# Substitutions in an antibody Fv against an XRE-family transcriptional regulator

The target is a transcriptional regulator of the XRE family from Alphaproteobacteria; the sequence may be one domain of it.

Target sequence: MTIILDTKAVPIGSGNLAQNNNAENSDTQLKAWIVSHIARSMESRGLSQTKAAEIMGLKQPDLSAVLNGKFSGYSAERLARCLSALGNEVKLVVTGAEGSQDSFALGAF

Starting antibody, heavy and light variable domains, each numbered sequentially from 1: VH: QVQLVQSGAEVKKPGASVKVSCKASGYTFTESSMHWVRQAPGQGLEWIGEFFIVLSLTNYNEKFKSKATMTVDTSTNTAYMELSSLRSEDTAVYYCASMVFYDDDSFSYYWGQGTLVTVSS VL: DIQMTQSPSSLSASVGDRVTITCSASSSVSSLYWYQQKPGKAPKLLIYDTSKLQSGVPSRFSGSGSGTDYTFTISSLQPEDIATYYCQQVNPLPYTFGQGTKVEIK

Predicted starting complex, target first:
């Protein structure tokens, strides 16, 4: 799966961000969106929190906290690299005013 | 023991609304997502959407975005799906489903028993 | 939205036969589930993540594929395998099902 973080758009994805202080600022919205992709990737691959945490290089309690909305201590970059570690292709995409695009792949740590 | 128990069959007229419930027990409701799927009589399966409960995030199949509204009540461990502006084409069995992980890294994918919604004039 | 097309729509085979069902995606997908559904029952997950066997599912069931082309196989059809089988892609959103393949015994 390829996940694209577009700096020109609010990253609402195919789902709506719900109230969990996530609507208060764009950083929280971005992190929640990335975390939803982490959760979805785990579900689609049948990965338990223990297995997923090992792949991401996290302790399982830390992943549990992130999945429960406690992710303020993580940068969006760190969360995106965790998503990449799960086998997703994660890119930053910049679209110029004239429609040109350039991208940078975020790898796992 | 994990169970997803859905509300009983409903008969509705075109234009009405219906709210189907799915009560979860035997696992931590907020640690999973709830999916809704429908199946018209003699037809295949259609994914309606999912609700990531702890994040309060919904993902709808665009086909159903103006038809279905998914909500949850974490105090009763119950998921709901409301269908509005019912048409005869909405006649179907509606299922809830959730993936539940166990301590040994295995999981089971539990389905409710289904709720038949019949829309007839 | 990614359209999933199953082939065949139905088949009839003898006990012991190898049965193959294909699922073709309109564009690349990364994960497929395969379900068995018997009349009046909810679907039952058999295969997840394209090729992984769900716990408690007999080893005669298998799945494979990548990109747009996916295959589900019953290596030796048994009487209890009479059912309709569905593929579902589960990445990307929205999730979509194939139209189903009805499997019958001759």
């Amino acid at each position: 799966m390829t996940i694209i973080l577009d700096t020109k758009a609010v990253p609402i994805g195919s789902g709506n961000l719900a109230q969990n202080n996530n609507a208060e600022n764009s950083d929280t919205q971005l992190k929640a969106w990335i975390v939803s992709h982490i959760a979805r990737s785990m579900e689609s691959r049948g990965l338990s929190q223990t297995k997923a945490a090992e792949i991401m290089g996290l302790k399982q309690p830390d992943l549990s906290a992130v999945l429960n909305g406690k992710f303020s201590g993580y940068s969006a970059e760190r969360l995106a690299r965790c998503l990449s570690a799960l086998g997703n292709e994660v890119k930053l995409v910049v679209t110029g005013a004239e429609g040109s695009q350039d991208s940078f792949a975020l790898g796992a740590f | 023991q994990v169970q997803l128990v859905q509300s009983g069959a409903e008969v509705k007229k075109p234009g009405a609304s219906v709210k189907v419930s799915c009560k979860a027990s035997g696992y931590t409701f907020t640690e999973s997502s709830m999916h809704w799927v429908r199946q018209a009589p003699g037809q295949g399966l259609e994914w309606i959407g999912e609700f990531f409960i702890v994040l309060s995030l919904t993902n709808y199949n665009e086909k159903f975005k103006s038809k279905a509204t998914m909500t949850v009540d974490t105090s009763t461990n119950t998921a709901y799906m409301e269908l509005s502006s019912l048409r005869s084409e909405d006649t179907a069995v509606y299922y809830c489903a959730s993936m539940v992980f166990y301590d040994d890294d295995s999981f089971s994918y539990y389905w409710g028993q289904g709720t038949l919604v019949t829309v007839s004039s | 939205d990614i359209q999933m097309t199953q082939s065949p729509s139905s088949l009839s085979a003898s006990v012991g036969d190898r049965v193959t069902i294909t699922c073709s995606a309109s564009s690349s997908v990364s994960s497929l589930y395969w379900y068995q559904q018997k009349p009046g029952k909810a679907p039952k997950l058999l295969i997840y993540d394209t090729s992984k066997l769900q716990s408690g599912v007999p080893s005669r069931f298998s799945g494979s594929g990548s990109g747009t082309d996916y295959t589900f196989t019953i290596s030796s059809l048994q009487p209890e395998d009479i059912a309709t089988y569905y593929c579902q892609q589960v990445n990307p959103l929205p999730y979509t099902f194939g139209q189903g393949t009805k499997v019958e015994i001759k």

Nothing here was measured: the structures are computer models, and each effect on binding was predicted from those modelled interfaces.

## 1. Light Ser31Gly

This round's substitution was light Ser31Gly, in CDR-L1. It ranked level with the parent, so the parent stayed as it was. Light Ser31 had used its side chain to hydrogen-bond the backbone of the target's Ser44. Glycine has no side chain to do that, and no steady contact replaced it. The level result suggests that this hydrogen bond contributed little to predicted binding.

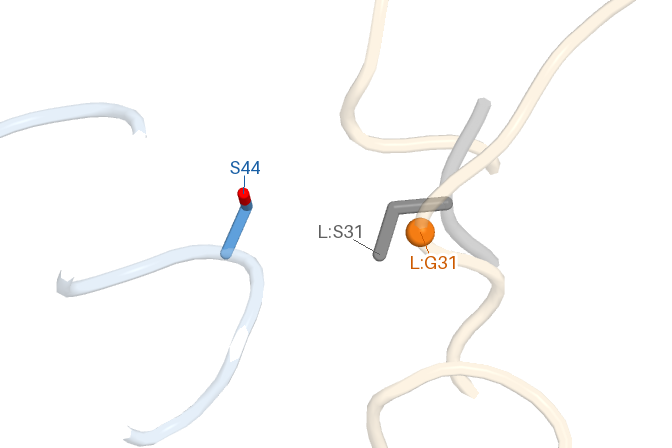
Light Ser31Gly beside the target's Ser44, with the old side chain in gray, the new one in orange and the target in blue. Throughout, dashed lines are the polar contacts of just the one model drawn; a bond that most other predictions lack is treated as absent in the text.

## 2. Light Asn91Arg

Light Asn91Arg, in CDR-L3, made no real difference to predicted affinity, and the parent was kept. Asn91 had packed against the target's Met1. The longer, positively charged arginine still packed there and also reached the target's Ser44. The extra contact apparently bought nothing that mattered to the prediction.

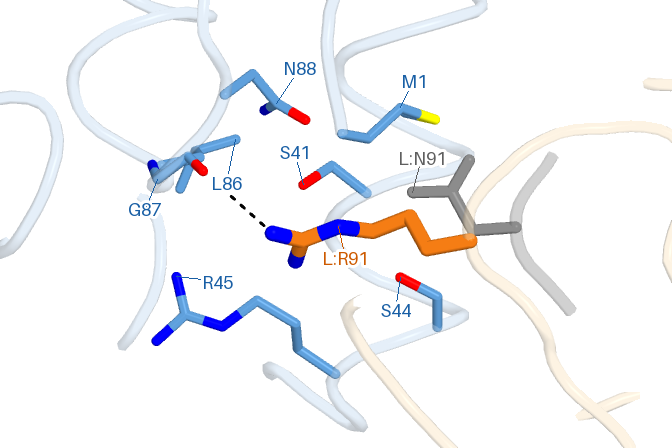
Light Asn91Arg, with the target's Met1, Ser41, Ser44, Arg45, Leu86, Gly87 and Asn88.

## 3. Heavy Phe101Met with light Lys52Pro

Two substitutions were made together: heavy Phe101Met in CDR-H3 and light Lys52Pro in CDR-L2. The pair was predicted to impair binding severely, and the parent was retained. Heavy Phe101 had packed on the target's Gly46, Leu47 and Ser48, while light Lys52 only grazed the target's Arg45. Neither new side chain could be placed reliably in the model. Losing a large aromatic ring from a well-packed spot may be part of the reason, but the pair cannot be split.

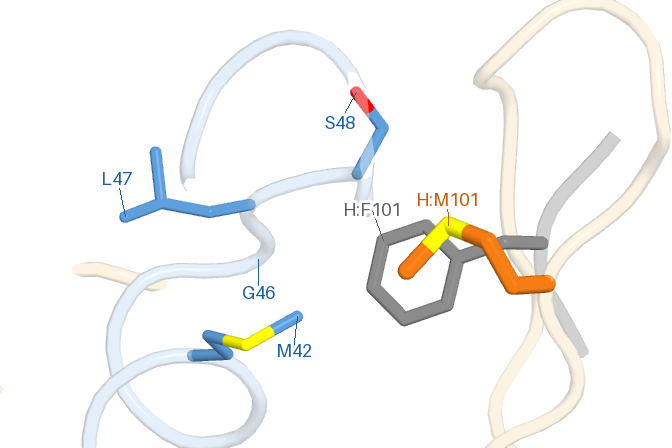
Heavy Phe101Met, with the target's Met42, Gly46, Leu47 and Ser48.

## 4. Light Pro92Ile

Light Pro92Ile, in CDR-L3, came out ahead in the prediction and became the new parent. Pro92 had no steady contact with the target, and Ile92 made only a light one, with the target's Met1. Two hydrophobic side chains are compatible neighbors, but so faint a contact does not fully explain the gain.

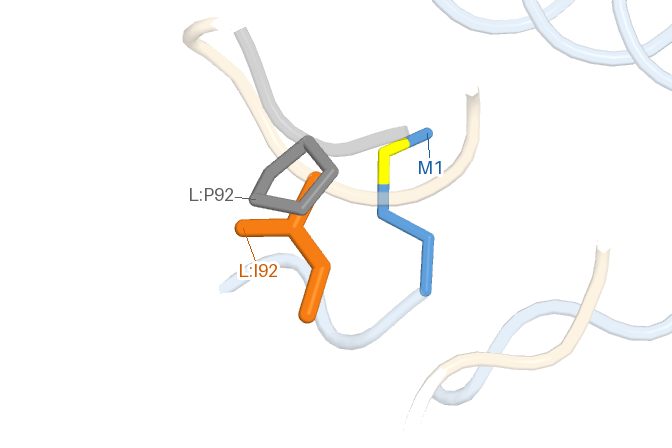
Light Pro92Ile, with the target's Met1.

## 5. Light Tyr95Phe

With light Tyr95Phe, also in CDR-L3, predicted affinity decreased, so Tyr95 stayed. Both rings packed on the target's Arg40, and the substitution removes only a hydroxyl. The modelled pose shifted too, and light Tyr33 lost its side-chain hydrogen bond to the backbone of the target's Ser44. A likely reason is that a polar hydroxyl suits the neighborhood of a charged arginine better than a bare ring does.

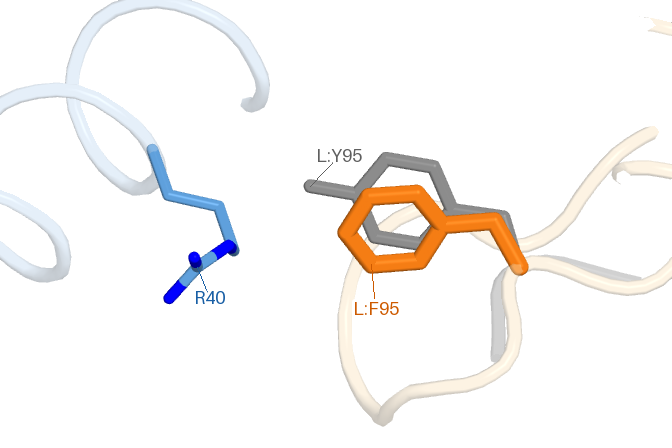
Light Tyr95Phe, with the target's Arg40.

## 6. Light Lys52Ser

Light Lys52Ser, in CDR-L2, ranked about equal to the parent, which was not replaced. Lys52 had made only slight contact with the target's Arg45, and the shorter serine made no steady contact, although the pose moved somewhat. Two positive charges have little reason to attract each other, which may be why giving up the lysine cost nothing noticeable.

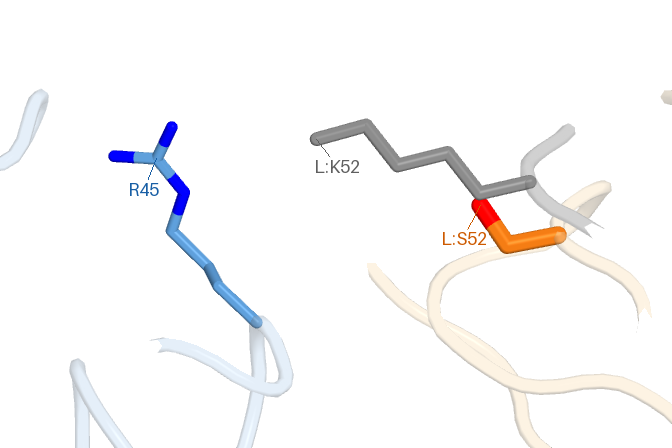
Light Lys52Ser, with the target's Arg45.

## 7. Heavy Leu55Gln with light Tyr33Leu

Heavy Leu55Gln in CDR-H2 was combined with light Tyr33Leu in CDR-L1. The predicted effect was negative, and neither was carried forward. Heavy Gln55 packed on the target's Ala32 and Val35 and hydrogen-bonded the backbone of its Leu67, but gave up Ser36. Light Tyr33 had hydrogen-bonded the backbone of the target's Glu43 and Ser44; Leu33 kept no steady contact. Leucine cannot make side-chain hydrogen bonds, which may have contributed, though the pose also shifted and the two effects remain mixed.

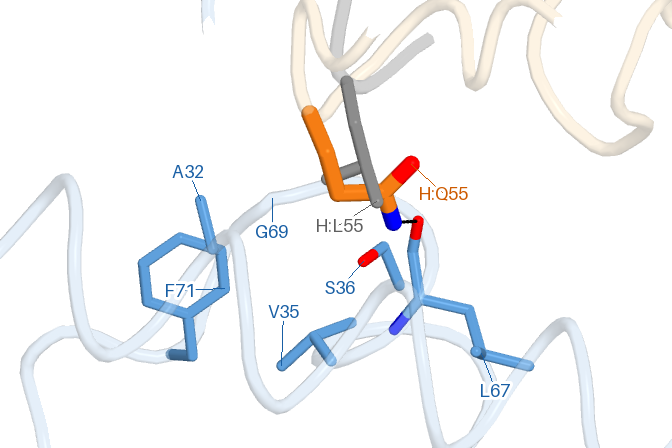
Heavy Leu55Gln, with the target's Ala32, Val35, Ser36, Leu67, Gly69 and Phe71.

## 8. Heavy Asp105Ala

Heavy Asp105Ala, in CDR-H3, ranked lower than the parent, so the aspartate remained. Asp105 had hydrogen-bonded the target's Ser48 and packed against Ser48 and Lys51. Alanine kept no steady contact with either. The loss fits simple chemistry: a negative, polar side chain suits a serine and a positively charged lysine, and a small methyl group offers them little.

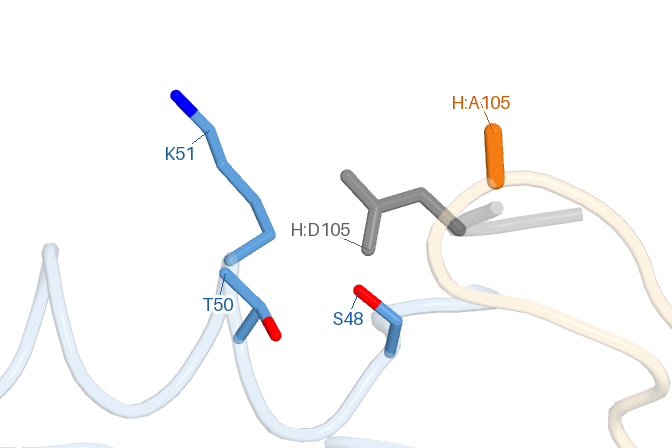
Heavy Asp105Ala, with the target's Ser48, Thr50 and Lys51.

## 9. Light Tyr48Ser

Light Tyr48Ser, a framework substitution, fell far behind in the prediction, and the parent was kept. Tyr48 had packed on the target's Arg45 and Gly46. The model could not place Ser48 with any confidence, so its new contacts are unknown. Serine is far smaller and lacks the ring, which probably left that packing unfilled.

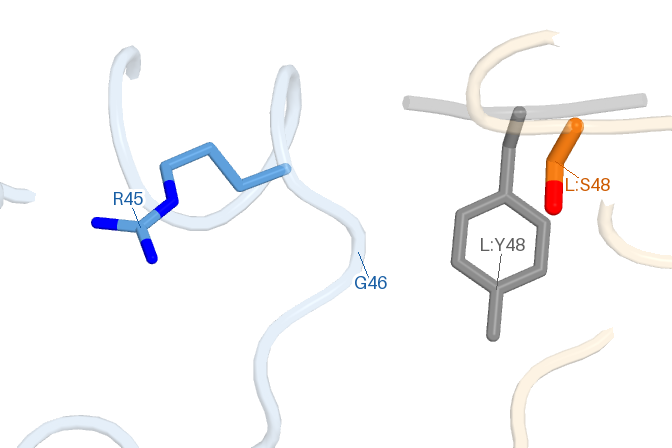
Light Tyr48Ser, with the target's Arg45 and Gly46.

## 10. Heavy Leu57Tyr

Heavy Leu57Tyr, in CDR-H2, was predicted to improve binding and became the new parent. Leu57 had packed only on the target's Ala32. Tyr57 packed across the target's Gly15, Asn16, Leu17, Ala32, Trp33 and Ser36, and its side chain hydrogen-bonded the backbone of Gly15. Light Tyr33 lost its hydrogen bond to the backbone of Ser44 in the same model. A larger aromatic side chain with a polar hydroxyl seems well matched to this mixed surface.

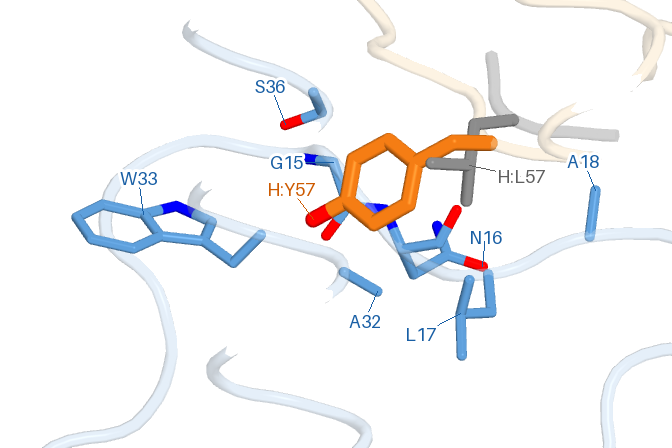
Heavy Leu57Tyr, with the target's Gly15, Asn16, Leu17, Ala18, Ala32, Trp33 and Ser36.

## 11. Heavy Glu31Asn with heavy Leu55Ile

Heavy Glu31Asn in CDR-H1 was paired with heavy Leu55Ile in CDR-H2. Together they came out behind the parent and were dropped. Position 31 had no steady target contact before or after. Leu55 had packed on the target's Val35, whereas Ile55 made only loose contact with several residues, including Val35, Leu67 and Phe71. That weaker packing may have counted against the pair, but the share of each substitution is unknown.

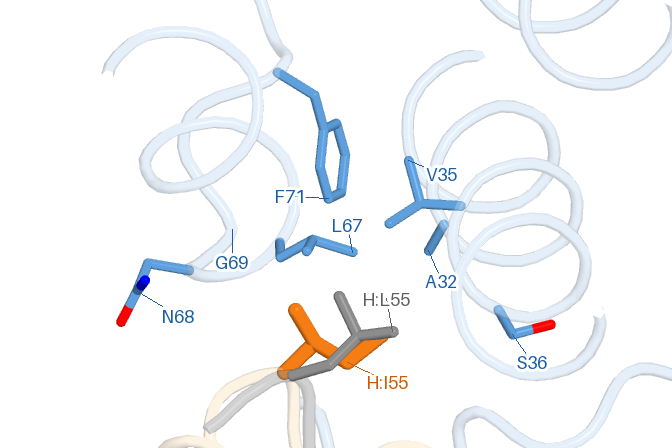
Heavy Leu55Ile, with the target's Ala32, Val35, Ser36, Leu67, Asn68, Gly69 and Phe71.

## 12. Heavy Val54Gly with heavy Leu55Ile

This round joined heavy Val54Gly to heavy Leu55Ile, neighbors in CDR-H2. Predicted affinity increased, and both went into the new parent. Val54 had packed on the target's Asn68, which Gly54 only brushed. Ile55 now packed firmly on the target's Val35, Ser36, Leu67 and Phe71, and the backbone of light Asn91 gained a hydrogen bond to Arg40. Perhaps the smaller glycine left room for isoleucine to settle among hydrophobic neighbors, but the gain belongs to the pair.

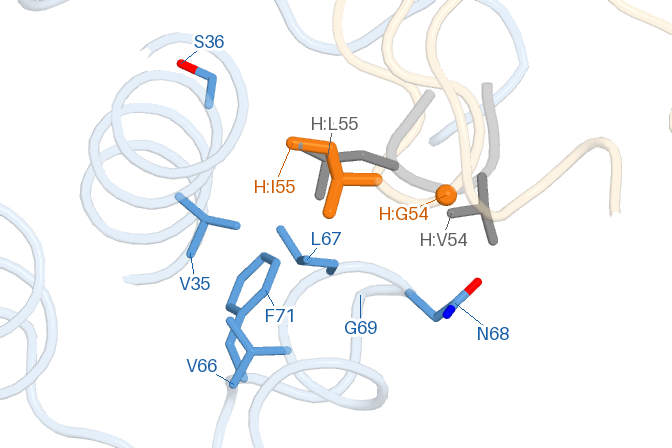
Heavy Val54Gly and Leu55Ile, with the target's Val35, Ser36, Val66, Leu67, Asn68, Gly69 and Phe71.

## 13. Light Ile92Val

Light Ile92Val, in CDR-L3, was predicted to be neutral, so Ile92 stayed. Isoleucine had lightly touched the target's Arg40; valine lightly touched Arg40 and Met1. Heavy Ile55 lost its packing on Phe71. The two side chains are both hydrophobic and close in size, which fits the lack of change.

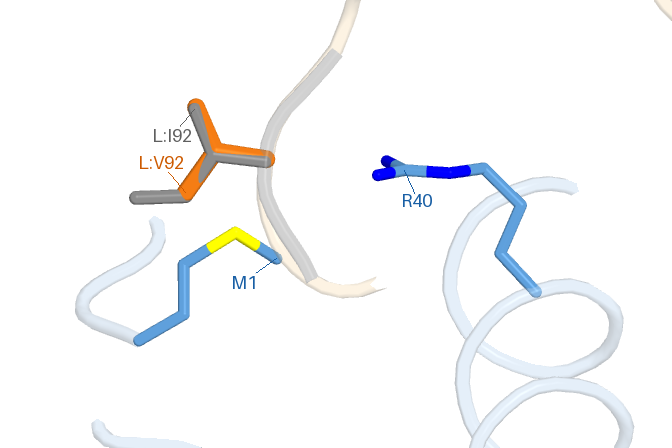
Light Ile92Val, with the target's Met1 and Arg40.

## 14. Heavy Ser33Thr with heavy Tyr57Arg

Heavy Ser33Thr in CDR-H1 came with heavy Tyr57Arg in CDR-H2. The pair ranked below the parent and was not kept. Ser33 had hydrogen-bonded the target's Glu43, which Thr33 only grazed. Arg57 formed a salt bridge with the target's Glu24 but packed only on Ala32, giving up the rest of tyrosine's contacts. One new charge pair may not repay that lost surface, although the pose shifted and Thr33 may share the cost.

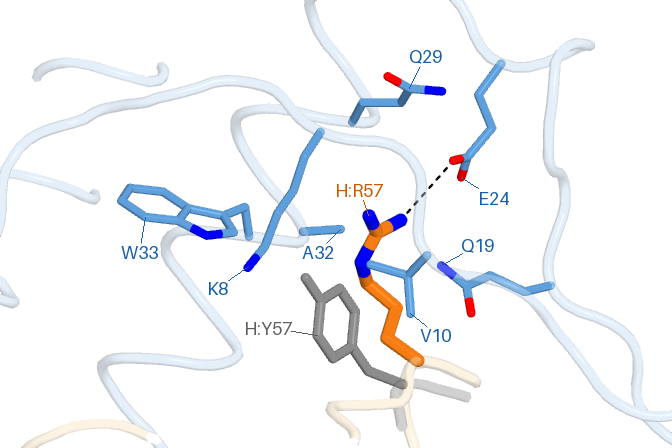
Heavy Tyr57Arg, with the target's Lys8, Val10, Gln19, Glu24, Gln29, Ala32 and Trp33.

## 15. Heavy Tyr57His with light Tyr95Phe

Heavy Tyr57His in CDR-H2 and light Tyr95Phe in CDR-L3 were made together. The predicted effect was strongly negative, and the parent stood. His57 packed only on the target's Trp33 and Ser36, without the hydrogen bond to the backbone of Gly15. Phe95 still packed on Arg40 but could not keep tyrosine's hydrogen bond to it. Both changes removed a hydroxyl, a plausible common cause, though their shares cannot be separated.

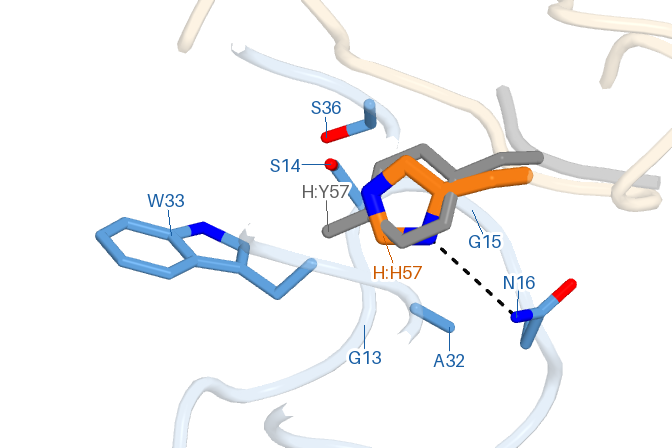
Heavy Tyr57His, with the target's Gly13, Ser14, Gly15, Asn16, Ala32, Trp33 and Ser36.

## 16. Heavy Gly54Arg

Heavy Gly54Arg, in CDR-H2, ranked much lower than the parent, and Gly54 was retained. Arg54 packed on the target's Asn68, where glycine had made only light contact. Meanwhile heavy Ile55 lost its packing on Leu67 and Phe71, and light Asn91 lost its backbone hydrogen bond to Arg40. The bulk of arginine probably disturbed its neighbor's hydrophobic packing.

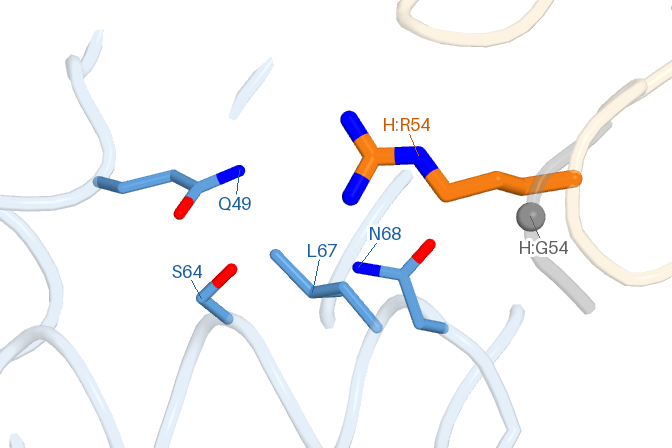
Heavy Gly54Arg, with the target's Gln49, Ser64, Leu67 and Asn68.

## 17. Heavy Met99Leu

Heavy Met99Leu, in CDR-H3, was predicted to weaken binding, so Met99 stayed. Both side chains packed on the target's Glu43. Elsewhere, heavy Thr30 and Glu31 gained hydrogen bonds, while heavy Asp105, light Tyr33 and light Tyr48 each lost packing, on the target's Ser48, Ser44 and Arg45 respectively. These mixed changes do not clearly explain the result.

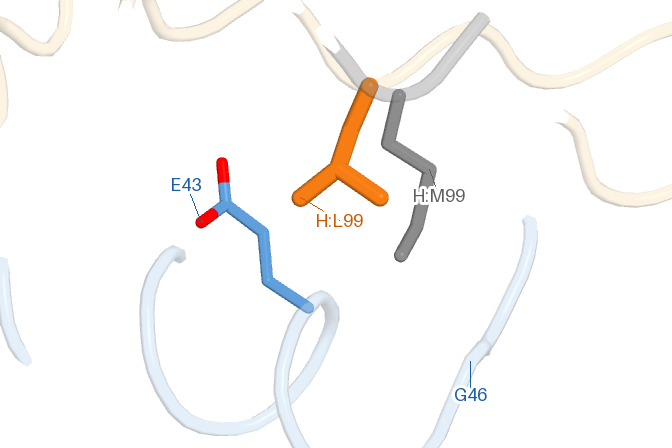
Heavy Met99Leu, with the target's Glu43 and Gly46.

## The best design and what this target wants

The overall best was the parent from round 12, carrying light Pro92Ile and heavy Leu57Tyr, Val54Gly and Leu55Ile. It ranked far ahead of the starting antibody in the prediction.

Final sequence: VH: QVQLVQSGAEVKKPGASVKVSCKASGYTFTESSMHWVRQAPGQGLEWIGEFFIGISYTNYNEKFKSKATMTVDTSTNTAYMELSSLRSEDTAVYYCASMVFYDDDSFSYYWGQGTLVTVSS VL: DIQMTQSPSSLSASVGDRVTITCSASSSVSSLYWYQQKPGKAPKLLIYDTSKLQSGVPSRFSGSGSGTDYTFTISSLQPEDIATYYCQQVNILPYTFGQGTKVEIK

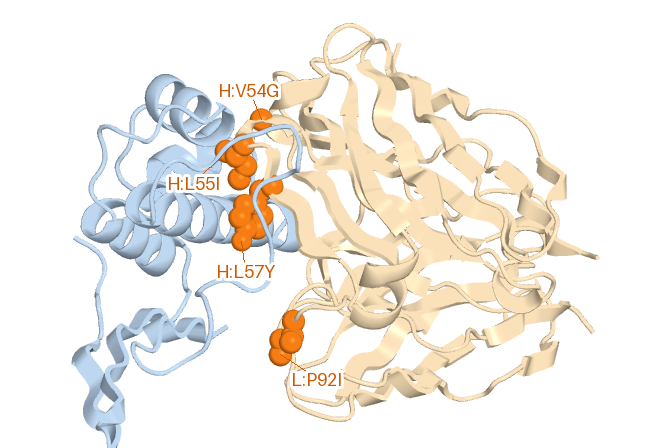
The whole final complex, with the target in pale blue, the binder in pale orange and the side chains that differ from the start as orange spheres.

The predictions favor a tyrosine at heavy 57, facing the target's Gly15 to Leu17 and Ala32 to Ser36. Leucine ranked lower there, as did arginine and histidine, though those two were tested only in pairs. Beside it, they favor a small residue at heavy 54 and isoleucine at 55, packed against Val35, Leu67 and Phe71. Isoleucine was favored together with Gly54, not with Val54 and Asn31, and bulky arginine at 54 is best avoided.

Around the target's Arg40 to Lys51, they favor tyrosines at light 48 and 95, aspartate at heavy 105 and methionine at heavy 99. Heavy Phe101 and light Tyr33 also look worth keeping, though each was changed only alongside another residue. Heavy Glu50, which forms a salt bridge with Arg40, was never varied, so its importance is only an inference from charge.

Light 31, 52 and 91 tolerated the single changes tried, and light 92 accepted isoleucine or valine equally. The main things to avoid are trimming the buried aromatics, removing their hydroxyls and trading broad packing for a lone charge.